Mutating a nanobody against a YlxR domain protein

The target is a YlxR domain-containing protein from an unclassified member of the Armatimonadota, and the sequence may cover just one domain.

Target sequence: MSEPVRRCVVCKTRRPQRELLRLRSHPQGKTLVWGHRGVGRSAYACPETCQAAMMEPARLARALKRPISPDEIPLTI

Starting nanobody: QVQLQESGGGLVQAGGSLRLSCAASGSTSTLALMGWYRQAPGKQREFVAISVVDYTMYAGSVKGRFTISRDNAKNTVYLQMNSLEPEDTAVYYCNVLHRGKFYWGQGTQVTVSA

Backbone model:
Amino acid sequence: MSEPVRRCVVCKTRRPQRELLRLRSHPQGKTLVWGHRGVGRSAYACPETCQAAMMEPARLARALKRPISPDEIPLTI
Amino acid sequence: QVQLQESGGGLVQAGGSLRLSCAASGSTSTLALMGWYRQAPGKQREFVAISVVDYTMYAGSVKGRFTISRDNAKNTVYLQMNSLEPEDTAVYYCNVLHRGKFYWGQGTQVTVSA
């Protein structure tokens, strides 16, 4: 088992982490950052059909175990 | 508002190469997510490739043949398509995420003849 398996927050399919989009909650602040590098609780989504639906705040709040405000959603890198 | 302009499509023989470009205008900010999708006649739009800041992802059918890249200074994403096959024939759309919204281009036709 050399690769973590994660569940897409939209369709619930389990896939290797490297095959999913990752939106990471920064542990030291209430910010969300795209990327596979870094620490923090994350929401994952399939790139094929789930990327738009993962942006729903209620879905992100459930996956990240905290309230999510629109201000946190990344506008730029 | 973000406006997208795809270019680089055309007719090419099987085994050939094309390079698609998609320039995003209407924002000076670096875009977090830029990607390519395609739609062949009578089929659903399908994922091709996505570039995020620190990684890229590809559909299984194009891995090893297609390469996505970006120029952040120009807010432009590219798709280098090598070893083209007739099954790659489709309209190719670029897609960006800006300010929590997804934007799509008008599409550029790629036709691969036998």

Every structure and every effect on binding described here is computed, not measured. Numbering runs sequentially along each chain, without an antibody scheme, and residues belong to the binder unless identified as the target's.

The starting design sits mainly on target loops. In CDR2, Val52 meets target Trp34, Asp54 hydrogen-bonds to the backbone of target His36 and Arg37, and Tyr55 to that of target Arg22. Met57 lies against target Glu19, Leu20, Leu21 and Pro47. Framework Tyr37 hydrogen-bonds to target Pro47 and Gln51, while Phe47 rests on target Pro47 and Glu48. In CDR3, Leu97 and Phe102 cover the target helix bearing Gln51, Ala52 and Met55. CDR1 brushes the target's C-terminal tail, Leu75 to Ile77. Each variant is built on the best design so far and compared with it.

1. Problem: Would L33R with Y55F make predicted binding worse or better? Solution: Worse. No reliable pose emerges, so new contacts cannot be read. In CDR1, Leu33 only grazes target Leu21 and Gln51, and arginine brings a long, charged chain there. Phenylalanine lacks the hydroxyl with which Tyr55 can reach the backbone of target Arg22. Either mutation could be responsible.

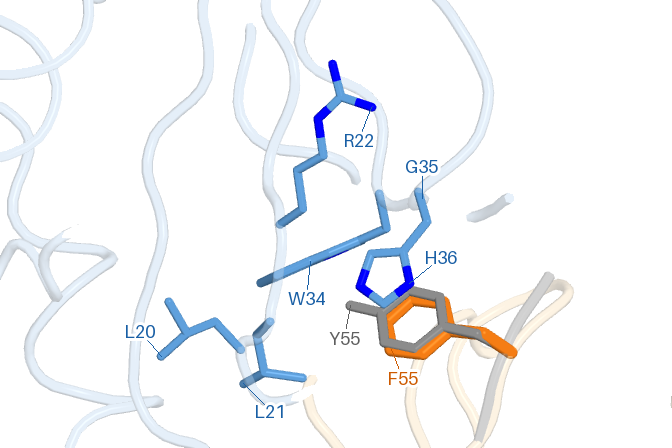
Y55F laid onto the earlier pose near target Leu21, Arg22 and His36, with the old side chain gray, the new one orange and target residues blue. Each close-up shows one of several predicted models, with close polar atoms joined by dashes; some don't hold up in repeat predictions, and the text doesn't count them.

2. Problem: Are V52I, D54V, Y55L and F102I together good or bad for predicted binding? Solution: Bad. The model cannot place this variant with confidence. The mutations enlarge the residue against target Trp34, strip polar groups from CDR2 and remove a ring from the target helix. Losing the hydrogen bonds of Asp54 and Tyr55 is one plausible cost.

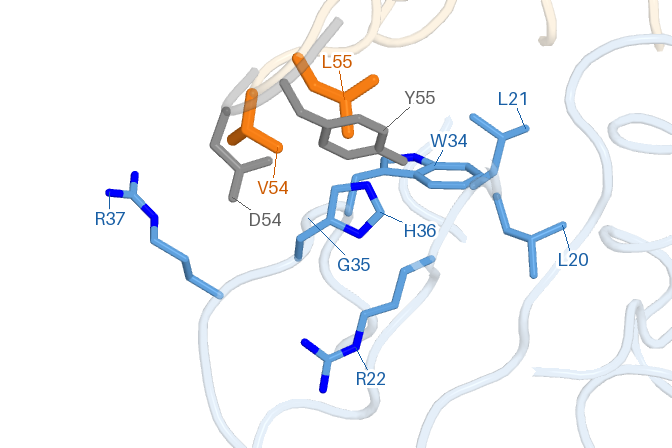
Y55L and D54V near target Arg22, Gly35, His36 and Arg37.

3. Problem: Does modelled binding survive S29F, T30I, A32V and R99K intact? Solution: No, it weakens, and the pose becomes uncertain. Ser29, Thr30 and Ala32 lie loosely along the target's tail, and all become larger and more hydrophobic. Arg99 in CDR3, which leans on target Leu75, keeps its charge as lysine. No single mutation can be blamed.

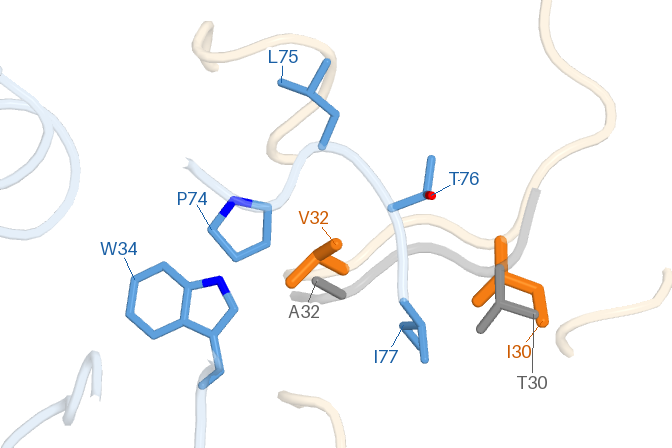
A32V and T30I near target Trp34, Leu75, Thr76 and Ile77.

4. Problem: Which way, if any, does T30I alone move predicted binding? Solution: There is no clear change. Thr30 only skims the target's tail, whereas isoleucine settles against target Ile77, and Asp54 gains packing with target Arg37. The added contact brings no evident benefit, so the starting design stays.

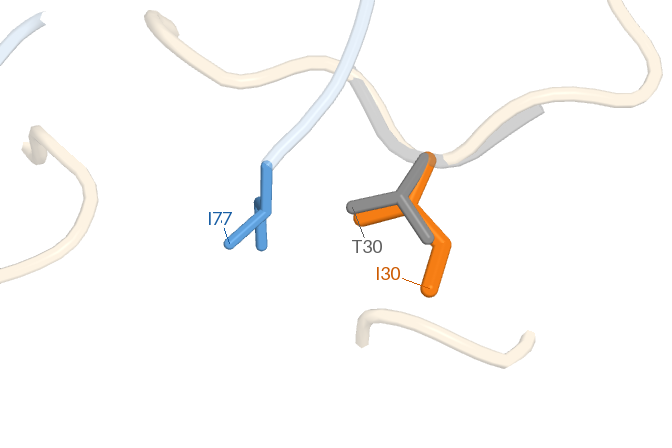
T30I beside target Ile77.

5. Problem: Would L31P, I50V, Y55E and G100A make computed binding worse or better? Solution: Much better. Glu55 gives up tyrosine's contacts with target Leu21 and Arg22 but hydrogen-bonds to both the backbone and side chain of target His36, a natural partner for a carboxylate. Val50 loosens its hold on target Pro47, while Pro31 and Ala100 touch the target only lightly and may stiffen their loops. Ala32 now meets target Thr76 and Val52 meets target Leu21, although Tyr37 and Asp54 lose hydrogen bonds to the target's backbone. Glu55 is an attractive explanation, but the credit belongs to the group, and all four mutations are carried forward.

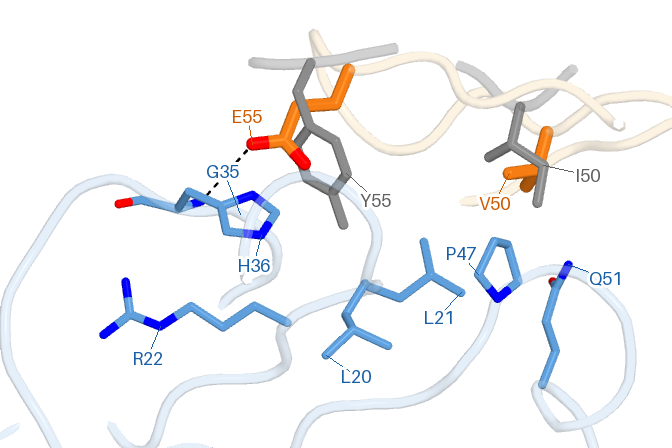
Y55E and I50V near target Leu21, His36, Pro47 and Gln51.

6. Problem: Is S29R good or bad for predicted binding? Solution: Good. Serine and arginine both rest against target Thr76, but the longer chain offers more surface and more hydrogen-bond donors. Across the interface, Leu97 gains contact with target Gln51 and Ala52, which suggests that the whole binder seats a little differently. Arg29 joins the best design so far.

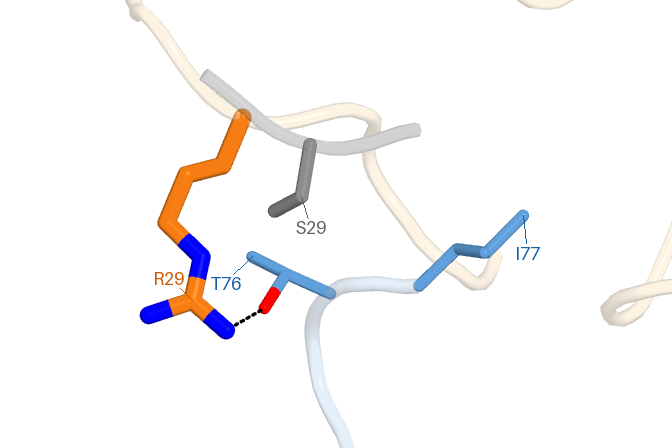
S29R beside target Thr76 and Ile77.

7. Problem: Does modelled binding survive T30S, P31F, L33P and E55L intact? Solution: No, it weakens greatly. In the best design so far, Thr30 and Ala32 pair backbone to backbone with target Ile77 and Leu75. Both bonds vanish, as does the packing of Arg29 and Ala32 on target Thr76. Phe31 makes only glancing contact, though Pro33 still meets target Trp34. Leu55 touches target Leu21 and His36 but loses glutamate's hydrogen bonds. Damage in both CDR1 and CDR2 probably contributes.

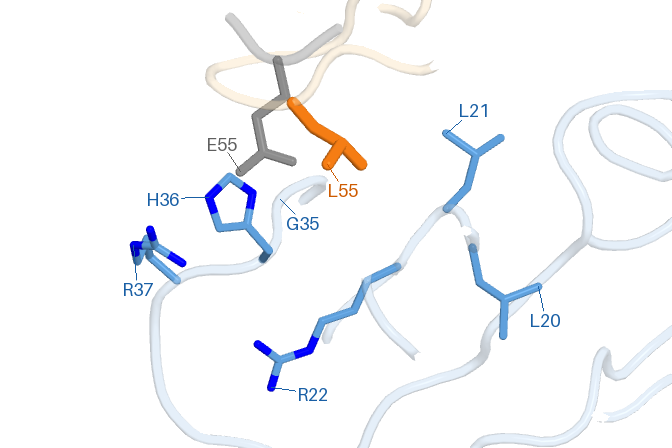
E55L near target Leu21, Gly35 and His36.

8. Problem: In which direction do E55D, L97G, A100T and F102W move predicted binding? Solution: Steeply downward, with no trustworthy pose. Aspartate may be too short to reproduce the bonds from Glu55 to target His36. Glycine removes the side chain covering target Gln51, Ala52 and Met55, while Thr100 and Trp102 add bulk beside the same helix. These effects cannot be separated.

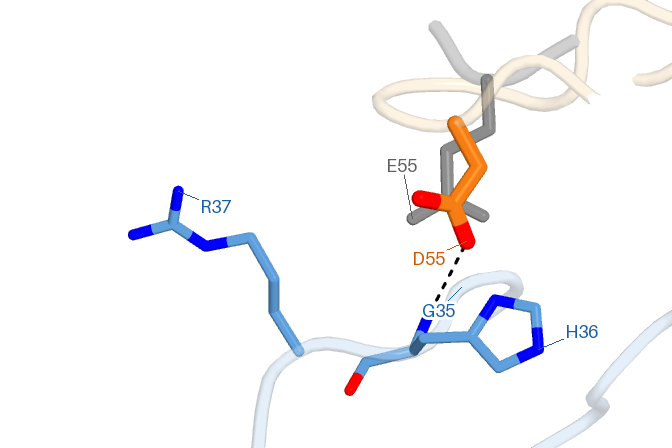
E55D near target Gly35, His36 and Arg37.

9. Problem: Would R29L, P31M, L33I and R99V make computed binding worse or better? Solution: Much worse, and no dependable pose is found. The variant gives up Arg29 at target Thr76, frees the backbone that Pro31 constrains and changes the branching of the residue against target Trp34. It also shortens Arg99, near target Leu75. Undoing the earlier gain from arginine at 29 may be part of the loss.

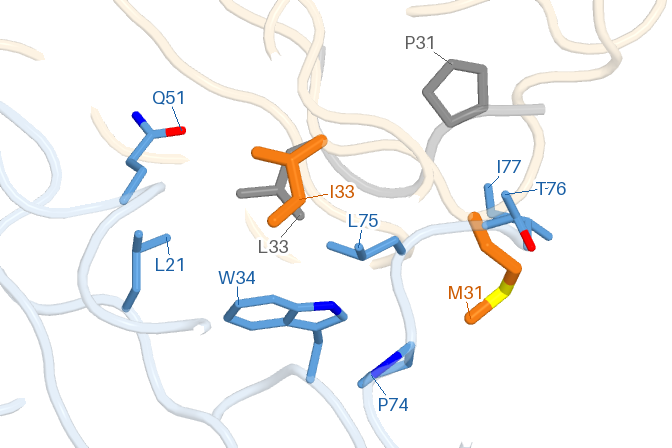
L33I and P31M laid onto the earlier pose near target Trp34, Leu75, Thr76 and Ile77.

10. Problem: Are A32N and M57L good or bad for predicted binding? Solution: Very bad. The binder has no convincing placement. Asparagine brings a polar amide to where Ala32 nestles against target Leu75 and Thr76. Leucine branches earlier than methionine and may fit less well across target Glu19, Leu20, Leu21 and Pro47. Either or both could matter.

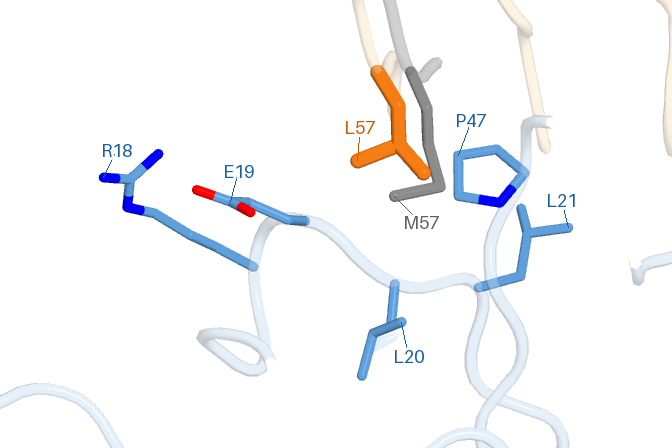
M57L near target Glu19, Leu20, Leu21 and Pro47.

11. Problem: Does modelled binding survive A32W intact? Solution: No, it falls sharply, and the pose can no longer be trusted. Here one mutation is responsible. The backbone of Ala32 hydrogen-bonds to target Leu75, holding its side chain close to the target's tail, and there is probably no room for an indole ring.

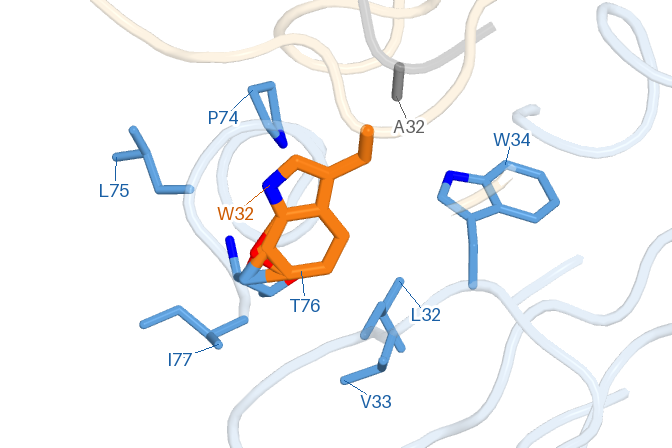
A32W near target Trp34, Leu75 and Thr76.

12. Problem: Which way do T30V, V52M, M57H and F102Y move predicted binding? Solution: Far downward. Val30 keeps its backbone bond to target Ile77, Met52 still meets target Leu21 and Trp34, and Tyr102 even adds a hydrogen bond to the backbone of target Ala52. The visible loss is that the more polar His57 no longer reaches target Leu21. The contacts do not explain so large a drop.

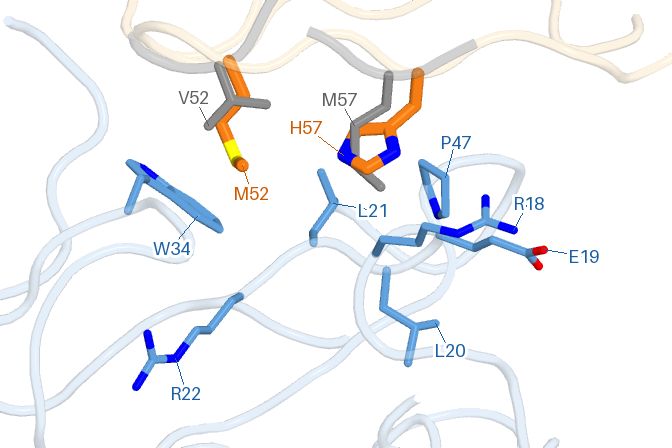
M57H and V52M near target Leu20, Leu21, Trp34 and Pro47.

13. Problem: Would T30I with E55Y make computed binding worse or better? Solution: Much worse. Tyr55 recovers its contacts with target Leu21 and Arg22 but forfeits the hydrogen bonds to target His36. Ile30 touches target Ile77 without the backbone bond of Thr30. Val52 also leaves target Leu21, and Leu97 leaves target Gln51 and Ala52. The earlier neutrality of T30I points toward position 55, though that comparison used a design lacking the backbone bond.

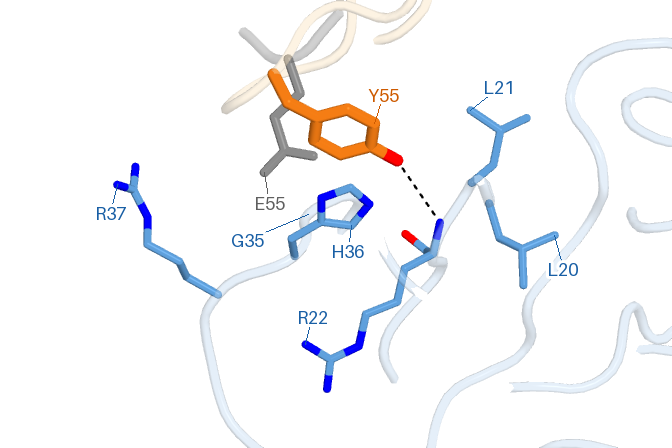
E55Y near target Leu21, Arg22 and His36.

14. Problem: Are A32V and M57F good or bad for predicted binding? Solution: Good. Val32 preserves alanine's contacts with the target's tail, including the backbone bond to Leu75, and also reaches target Trp34. It seems to fill a space too small for tryptophan. Phe57 covers the same target residues as methionine, Glu19, Leu20, Leu21 and Pro47, with a broad, rigid ring. Val52 loses touch with target Leu21. Both mutations are carried forward and share the credit.

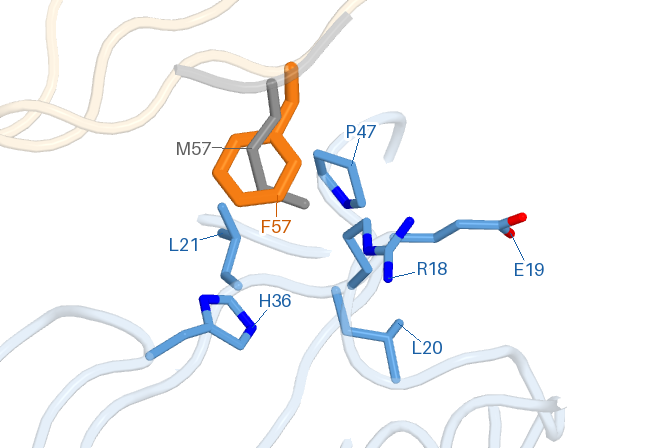
M57F near target Glu19, Leu20, Leu21 and Pro47.

15. Problem: Does modelled binding survive L97K intact? Solution: No, it weakens severely. Leu97 lies on target Ala52 and Met55, and lysine retains only the methionine contact. The likely cost is a charged group on a nonpolar patch of helix, with no partner to compensate for lost water.

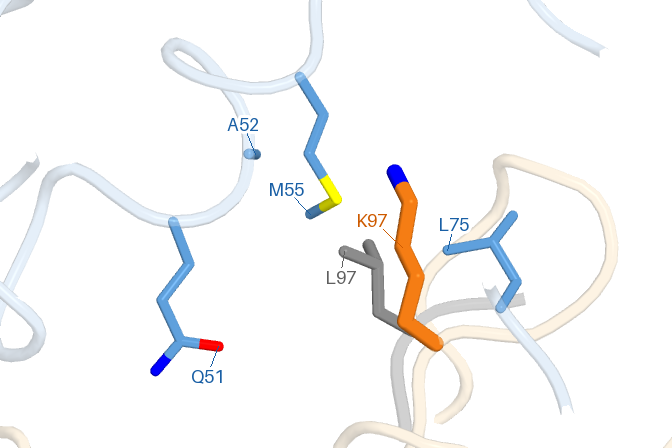
L97K near target Ala52 and Met55.

16. Problem: In which direction do E55F, F57Y, R99E and F102Y move predicted binding? Solution: Downward. Tyr57 keeps phenylalanine's packing and adds hydrogen bonds to target Leu20 and His36, and Tyr37 gains one to the backbone of target Glu48. Glu99 and Tyr102 keep their predecessors' contacts, though the charge at 99 reverses. Phe55 spreads over target Gly35, His36 and Arg37 but loses glutamate's hydrogen bonds, which may outweigh the gains.

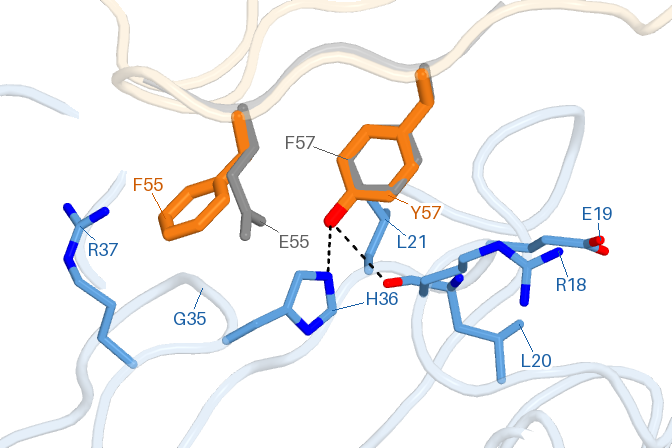
F57Y and E55F near target Leu20, Leu21, His36 and Arg37.

17. Problem: Would L97K with A100P make computed binding worse or better? Solution: Much worse. Lys97 again leaves target Ala52, this time touching target Met55 and Leu75, and Pro100 loses alanine's faint contact with target Leu75. Arg99 settles on target Pro70 and Leu75, and Val52 regains target Leu21, without rescuing the variant. Since L97K is costly alone, it probably explains much of the decline.

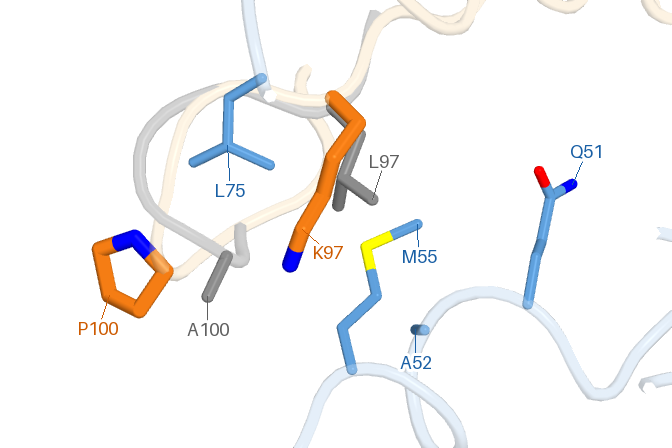
L97K and A100P near target Ala52, Met55 and Leu75.

18. Problem: Are V32A and V52L good or bad for predicted binding? Solution: Very bad. Ala32 still holds the target's tail but no longer reaches target Trp34. Leu52 keeps its contact with that tryptophan and adds target Leu21, while Glu55 slips off target Gly35. The larger leucine may displace CDR2, but its effect cannot be separated from losing Val32.

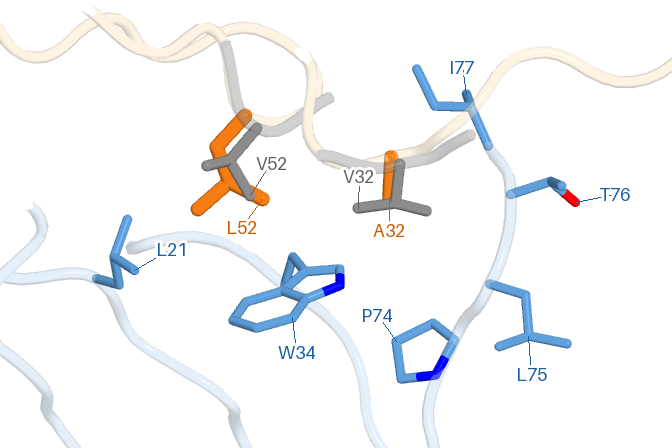
V32A and V52L near target Leu21, Trp34 and Leu75.

The best design overall is variant 14, which carries S29R, L31P, A32V, I50V, Y55E, M57F and G100A. It has a confidently modelled interface and is predicted to bind far better than the start.

Final sequence: QVQLQESGGGLVQAGGSLRLSCAASGSTRTPVLMGWYRQAPGKQREFVAVSVVDETFYAGSVKGRFTISRDNAKNTVYLQMNSLEPEDTAVYYCNVLHRAKFYWGQGTQVTVSA

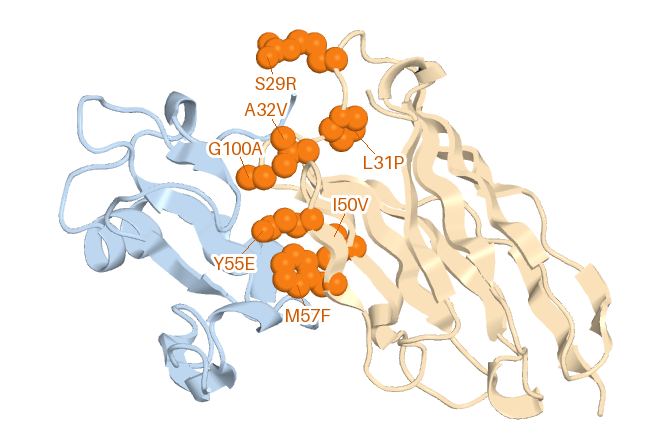
The final complex, with the target pale blue, the binder pale orange and side chains that differ from the start as orange spheres.

What does this target want? Along its tail, the predictions favor a CDR1 that pairs backbone to backbone, Thr30 with target Ile77 and Val32 with target Leu75, while Arg29 hydrogen-bonds to target Thr76. Position 32 appears to need a small nonpolar side chain. Val32, Leu33, Val52 and Val53 gather around target Trp34.

In CDR2, the predictions favor acids toward the target's His36 and Arg37: Glu55 hydrogen-bonds to the histidine, and Asp54 forms a salt bridge with the arginine. Position 57 suits a broad hydrophobic side chain such as phenylalanine over target Leu20, Leu21 and Pro47. On the target helix, nonpolar Leu97 and Phe102 cover Gln51, Ala52 and Met55. Framework Tyr37 bonds to target Gln51, and Phe47 rests on target Pro47 and Glu48.

The clearest things to avoid, each tested alone, are tryptophan at 32 and lysine at 97. Replacing Glu55 or enlarging Val52 also lowers predicted binding in every variant that does so, though always alongside other mutations. Extra contacts alone are no guarantee of a better prediction.